Biochemist: A glutamate on one helix of the target stands out, surrounded by binder side chains and backbone. The target is a polymerase nucleotidyl transferase domain-containing protein from an Aerophobetes bacterium, and the binder is a nanobody, numbered sequentially.

Target: MKKKNAISKYLTPNELKALDTLVAKINKMWRGAKFKLFGSKVTGRFDEESDIDVLVLLPCKVTREIENRIVDMVFYINLQFGANISALIFSDEEWNNSPVSVLPIHYFIEKEGISL

Starting nanobody: DVQLVESGGGLVQAGGSLRVSCAASGRTDTLSAIGWFRQAPGKEREFVAAIRLGRGTTYYADSVKGRFTISRDSAKNTVYLQMNSLKPEDTAVYYCAALLLGFIGFRSEKEDYPYWGQGTQVTVSS

Folding the sequences together gives this model.
């Protein structure tokens, strides 16, 4: 990702490992997934308890089964690393064309998010 | 499209109980969670409770923990808020709200919720 070195100054080494593990697991299951870091880690207003907020854009429609699987991945990665990853999961099409596209969070991620 | 309809509001004495319901219809397969917010006169709409439709995980605002219970029926299209040990400060319009599928984790910010009901009044007399 083009800003990988830039995000290292916002995340601890352990948080970077947790994020890299999540990205690798998702890419293994859904080739072509895209990722953006957003939220307090990107804006510089964070402490050690702040969430790592990640947008995940999948190349396929997000079903409840896919959501549940990623929920489980995030839970176990957080447990393994002592991290606080939170995620938004959409297909690229849904991100741009569903009701989420008009929410404030969409605007902020598009404005401030860092591609991974 | 998704529609949310609240019911069960009313007048109750302090210390009493009341159950409000939220019936969801339409494309409910596109939802990850349904929750409740409330708005007292002159105040901002605030988070009360939410339940995830997949795993059934529940979340509560600190002000209602131990007194309120959120649940859903087996059809998963109706969500209930059981409110016990009611206080006058619980007086508010209670709004049902829903999150889109894809929101992972806890979301207490009203701006993250694209779908809202019309609200039901709960009044707790002293």
């Amino acid at each position: 990702m083009k800003k990988k070195n830039a995000i290292s100054k916002y995340l601890t080494p352990n948080e970077l490992k947790a994020l890299d593990t999540l990205v690798a697991k998702i890419n293994k299951m859904w080739r072509g997934a895209k990722f953006k870091l957003f939220g307090s880690k990107v804006t510089g207003r964070f402490d050690e308890e702040s969430d790592i907020d990640v947008l995940v854009l999948l190349p396929c429609k997000v079903t409840r089964e896919i959501e549940n699987r990623i929920v489980d991945m995030v839970f176990y990665i957080n447990l393994q690393f002592g991290a606080n990853i939170s995620a938004l999961i959409f297909s690229d099409e849904e991100w741009n064309n569903s009701p989420v596209s008009v929410l404030p969070i969409h605007y902020f991620i598009e404005k401030e998010g860092i591609s991974l | 499209d998704v529609q949310l309809v609240e019911s069960g509001g009313g007048l109750v004495q302090a210390g009493g109980s009341l159950r409000v319901s939220c019936a969801a219809s339409g494309r409910t397969d596109t939802l990850s969670a349904i929750g409740w917010f409330r708005q007292a006169p002159g105040k901002e709409r605030e988070f009360v409770a939410a339940i995830r439709l997949g795993r059934g995980t529940t979340y509560y605002a600190d002000s209602v923990k131990g007194r309120f219970t959120i649940s859903r029926d087996s059809a998963k299209n109706t969500v209930y808020l059981q409110m016990n040990s009611l206080k006058p400060e619980d007086t508010a319009v209670y709004y049902c709200a829903a999150l889109l599928l894809g929101f992972i984790g806890f979301r207490s910010e009203k701006e993250d919720y694209p779908y809202w009901g019309q609200g039901t009044q709960v009044t707790v007399s002293s």

Structural biologist: That is target E67, which forms a salt bridge with binder R52. Nearby, the binder's CDR3 backbone pairs with a target strand at A87 and I89. The structures are models and the binding effects are estimates drawn from them, with neither tested experimentally.

Biochemist: Each step edits the incumbent, the best design so far, and is compared with it. What do L53I and L100E do?

Structural biologist: Predicted binding is greatly reduced, with no reliable pose. L53 in CDR2 only grazes target R64, but L100 in CDR3 rests against target P99 and V100, a nonpolar patch that probably suits a carboxylate poorly.

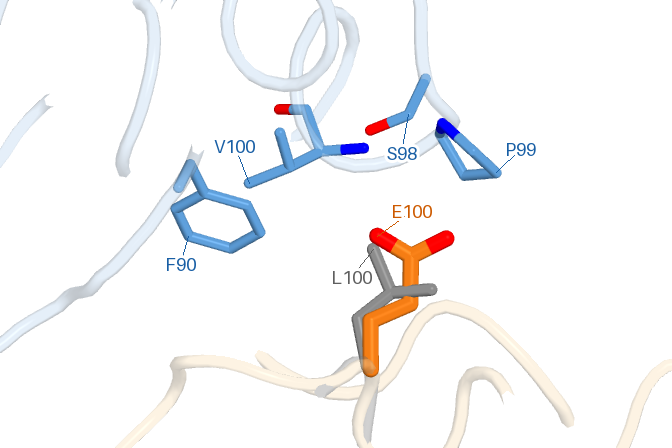
L100E laid onto the earlier pose near target P99 and V100, with old side chains gray, new ones orange and target residues blue. These views use one predicted model apiece and draw its polar contacts as dashes; the text goes by what most predictions agree on, which may be fewer bonds.

Biochemist: And G102A, F103M and I104V, all in CDR3?

Structural biologist: That variant is far less likely to bind, by the model, and cannot be placed confidently. In the incumbent, G102 and I104 make the strand-pairing hydrogen bonds, while F103 lies against target L88, F90 and V100. Even conservative edits may disturb that fit.

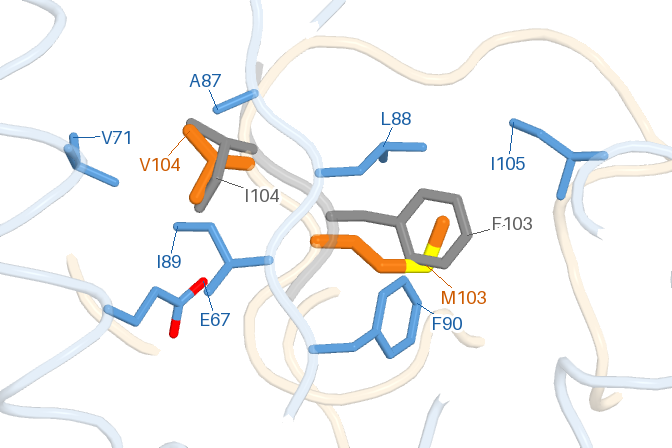
I104V and F103M beside target V71, A87, L88, I89 and F90.

Biochemist: What about L100W, L101V and G102R?

Structural biologist: Predicted binding falls steeply, and the pose is uncertain. L101 normally lies along target T63, R64 and E67, and valine has less reach. Tryptophan and arginine may crowd the segment on either side.

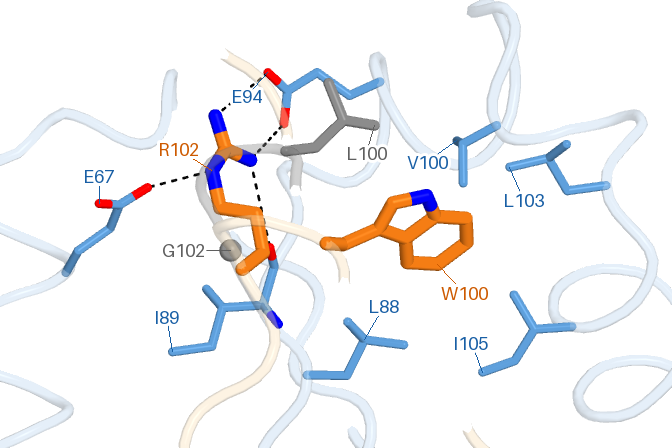
G102R and L100W near target E67, I89, V100 and L103.

Biochemist: Suppose the edits are L31N, G54F and G102W.

Structural biologist: Predicted binding is much reduced, without a dependable pose. L31 in CDR1 hydrogen-bonds to target R64 through its backbone, and G54 skims R64 and N68. G102's backbone bonds to target E67 and I89, an approach perhaps too close for an indole ring.

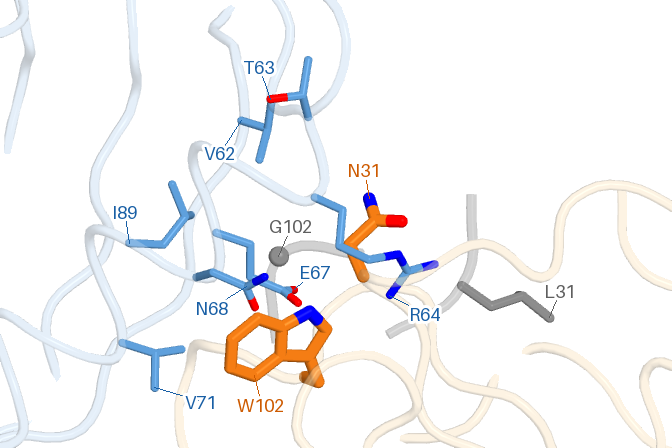
G102W and L31N laid onto the earlier pose near target R64, E67 and I89.

Biochemist: How do D29N, L100F and P114R fare?

Structural biologist: The model makes binding much less likely. N29 gains a backbone hydrogen bond to target R64, but F100 keeps only P99, losing V100. Where P114 sat against target L103, arginine merely brushes it and P99. Poorer nonpolar packing may outweigh the new bond.

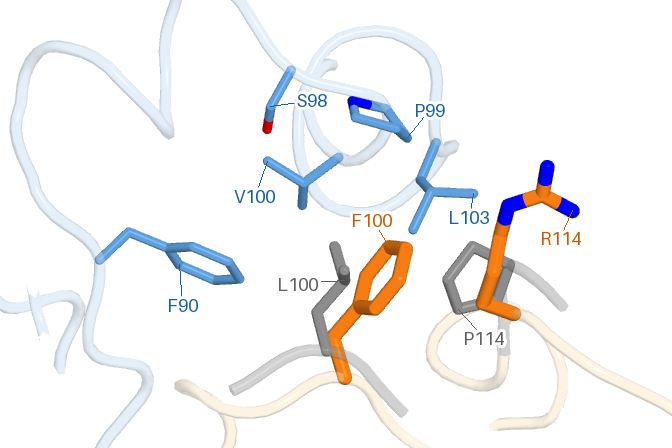
L100F and P114R beside target P99, V100 and L103.

Biochemist: Now R55W with G102V?

Structural biologist: Predicted binding drops sharply, and no convincing pose emerges. R55 in CDR2 leans on target N68 and forms a salt bridge with D72, which tryptophan cannot do. A branched valine could also obstruct the strand pairing.

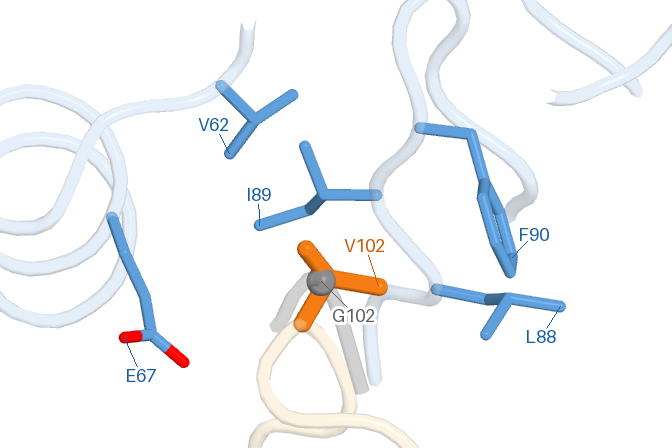
G102V near target E67, L88 and I89.

Biochemist: What happens with T28I, E109P and P114L?

Structural biologist: Predicted binding is improved, and this becomes the incumbent. L114 contacts target P99 as well as L103, while binder F103 trades target V100 for L103. Position 28 still just grazes R64, and 109 makes no lasting contact. Leucine's wider nonpolar coverage is a plausible cause, though the edits are not separated.

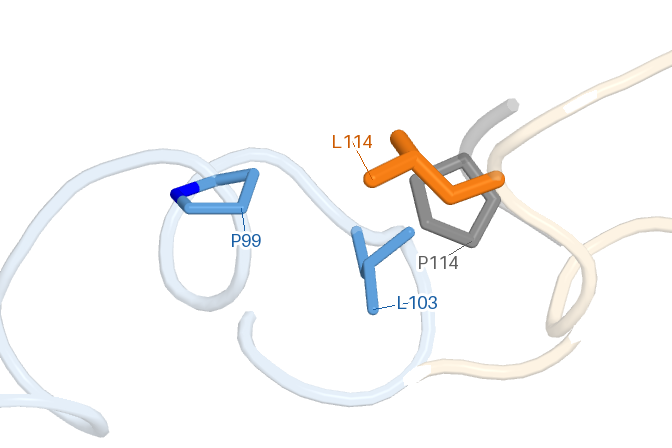
P114L beside target P99 and L103.

Biochemist: Then R55L, F103D and D112M?

Structural biologist: Binding is far less likely, by the model, which finds no trustworthy pose. Leucine cannot bridge to target D72, and aspartate replaces a ring nestled among target L88, F90 and L103. Both seem costly, whereas D112 had only slight contact with target L103 and I105.

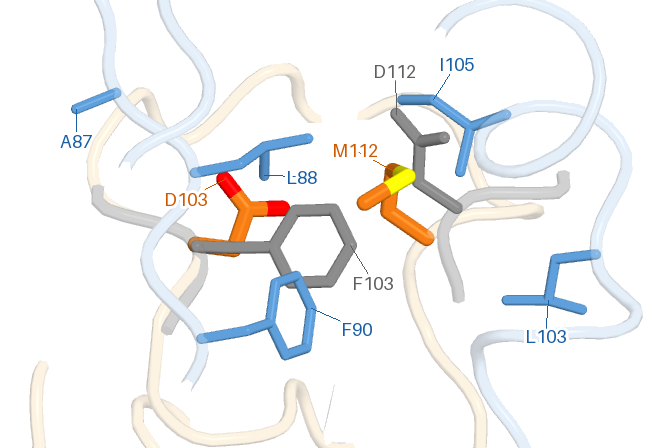
F103D and D112M near target L88, F90, L103 and I105.

Biochemist: What of R107Y and D112N, in CDR3?

Structural biologist: Predicted binding is greatly improved, so both join the incumbent. Y107 gives up arginine's faint contact with target D53 and I105, and N112 skims L103 and I105 as before. The gains lie elsewhere: binder F106 picks up target F38 and D53, and I104 exchanges E67 for I70. Removing these charges may let the loop settle better, but the edited residues' own contacts do not explain it.

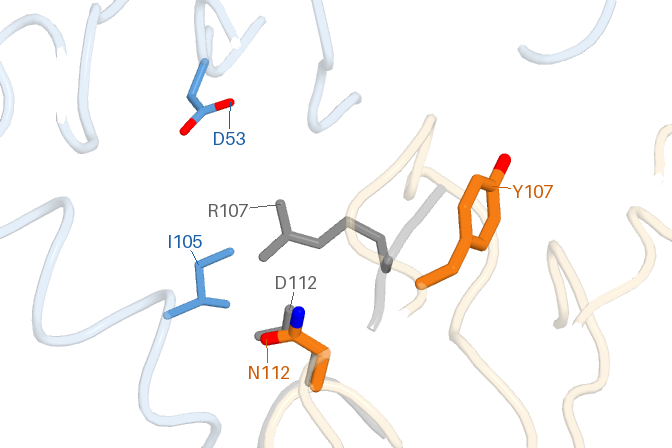
D112N and R107Y near target D53 and I105.

Biochemist: How about L53Y, L101R and E111V?

Structural biologist: Predicted binding is heavily reduced, and the placement is unreliable. L53 is peripheral, but L101 now spans target V62, T63, R64 and E67, where arginine might be repelled by R64. Valine may also fall short of target P104, which E111 touches.

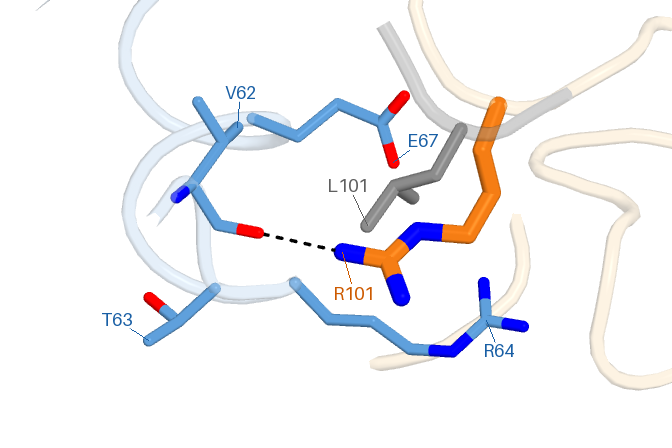
L101R beside target V62, T63, R64 and E67.

Biochemist: And L101A with G105R?

Structural biologist: This pair is much less likely to bind, by the model. R105 adds a salt bridge to target D51 and a hydrogen bond to S86, which glycine hardly reached. However, A101 loses leucine's packing, only brushing E67, I89 and F90, and binder F106 leaves target S86 and A87. The polar gains apparently cannot compensate.

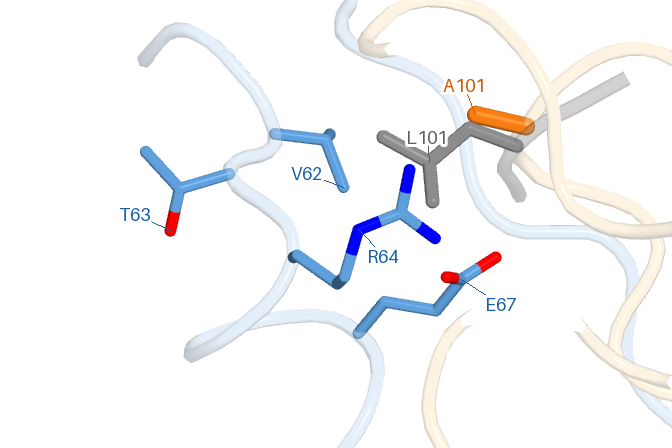
L101A beside target V62, T63, R64 and E67.

Biochemist: What follows from I28Q, L31E and N112M?

Structural biologist: A large reduction in predicted binding, with a shifted pose. Positions 28 and 31 lose touch with target R64, despite glutamate's complementary charge. M112 reaches target F90, but binder L100 leaves P99 and V100, and L101 leaves V62. The new contact may come at the expense of the old seating.

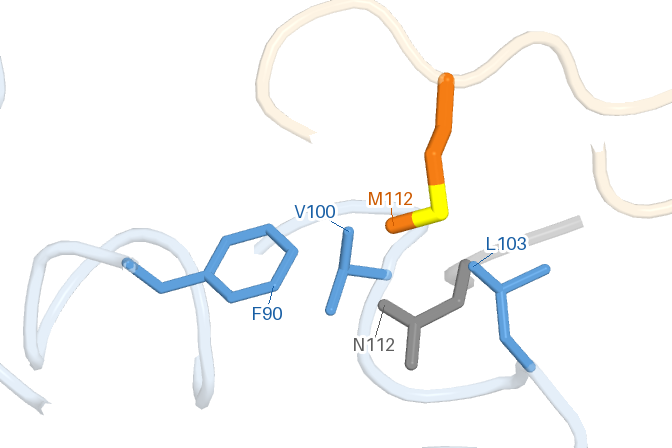
N112M near target F90, V100 and L103, with the old binder laid onto the new pose.

Biochemist: Take R52Y and I104T.

Structural biologist: Predicted binding is far weaker. Y52 loses the salt bridge to target E67. T104 keeps V71, touches E67 and hydrogen-bonds to A87's backbone, but loses isoleucine's packing with I70, A87 and I89, suggesting it is too small and polar. Binder F106 also leaves target F38 and D53, and binder R27 approaches the like-charged target K61.

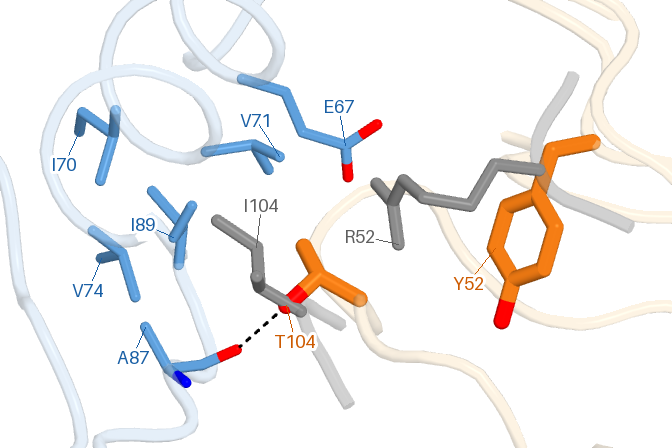
I104T and R52Y near target E67, I70, V71, A87 and I89.

Biochemist: What about R55G and G102D?

Structural biologist: The model rates binding far less likely and offers no credible pose. Glycine cannot reach target D72, and aspartate would put negative charge near target E67. Since neutral replacements for G102 also accompany losses, limited space may be the broader problem.

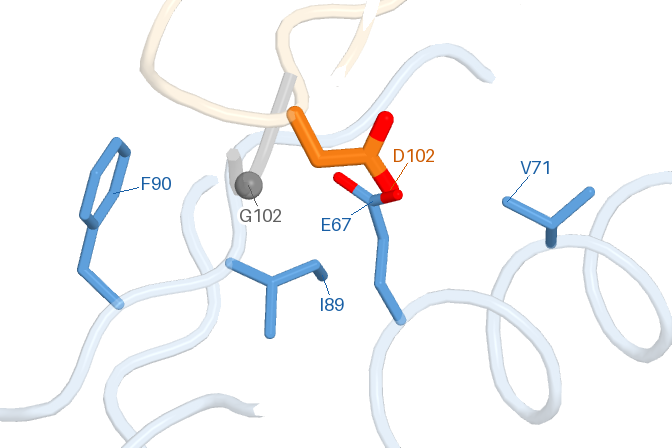
G102D laid onto the earlier pose near target E67, V71 and I89.

Biochemist: And R55G, I104T and L114I together?

Structural biologist: Predicted binding is strongly reduced. G55 loses target N68 and D72. T104 contacts E67, V71 and I89 but again misses I70, and binder L101 and F106 shed contacts. I114 holds target P99 and adds L103, so the other edits look likelier culprits.

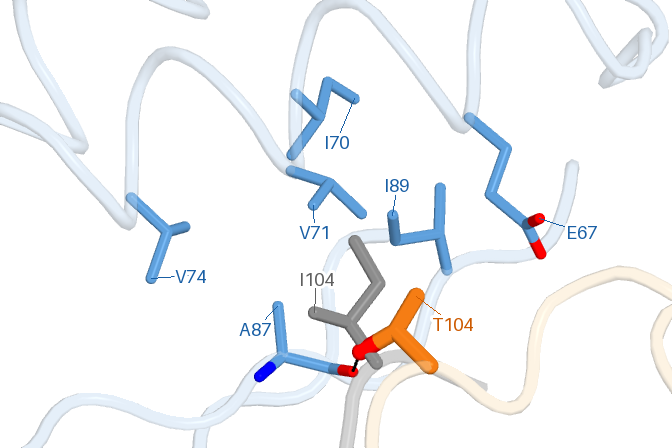
I104T beside target E67, I70, V71, A87 and I89.

Biochemist: What do L100G and F106L give?

Structural biologist: A design far less likely to bind, by the model. G100 leaves target P99 and V100. F106 spread across target F38, D53, S86, A87, L88 and I105, whereas leucine only grazes S86. Binder S32 and I104 gain contact with E67, evidently too little to replace that packing.

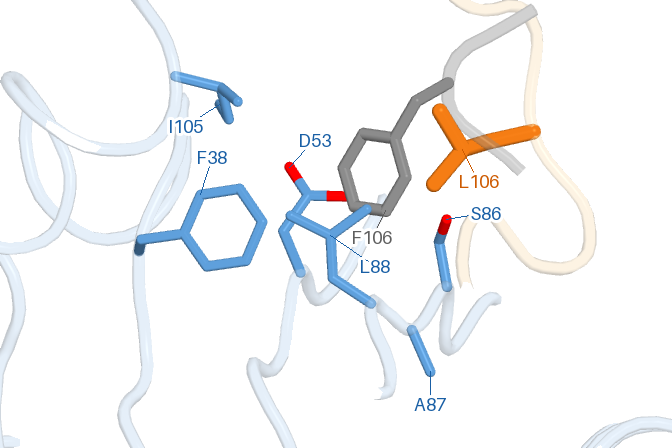
F106L near target F38, D53, S86, A87, L88 and I105.

Biochemist: Which design comes out best overall?

Structural biologist: The one carrying T28I, E109P, P114L, R107Y and D112N. Its modeled interface is confident, and its predicted binding is greatly improved over the start.

Final nanobody: DVQLVESGGGLVQAGGSLRVSCAASGRIDTLSAIGWFRQAPGKEREFVAAIRLGRGTTYYADSVKGRFTISRDSAKNTVYLQMNSLKPEDTAVYYCAALLLGFIGFYSPKENYLYWGQGTQVTVSS

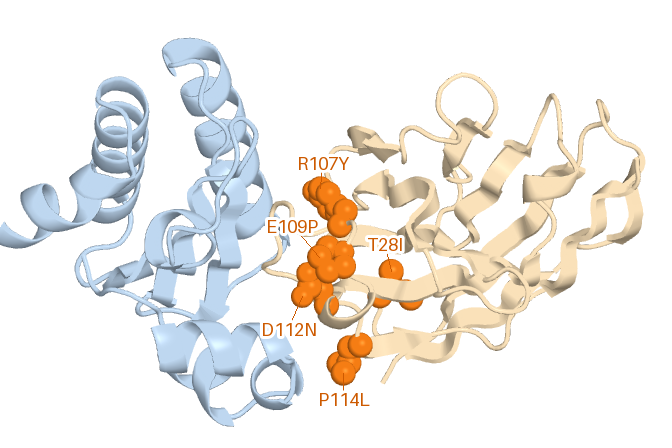
The final complex, with the target pale blue, the binder pale orange and side chains that differ from the start as orange spheres.

Biochemist: So what does this target want from a binder?

Structural biologist: The predictions favor a largely hydrophobic CDR3 paired with the target strand at A87 and I89, with glycine at binder position 102. They favor phenylalanine at 103 against target L88 and F90, isoleucine at 104 against I70 and V71, and phenylalanine at 106 reaching F38. Leucines suit 100 and 114 near target P99, and 101 along V62 to E67. Around that core, binder R52 and R55 complement target E67 and D72, E111 meets P104, and L31's backbone bonds to R64. Neutral residues are favored at 107 and 112, as a pair.

The predictions disfavor giving 102 a side chain, shrinking or charging the hydrophobic contacts, removing the CDR2 arginines, and trading packing for new polar bonds. Because every edit comes with others, these preferences for individual positions remain inferences.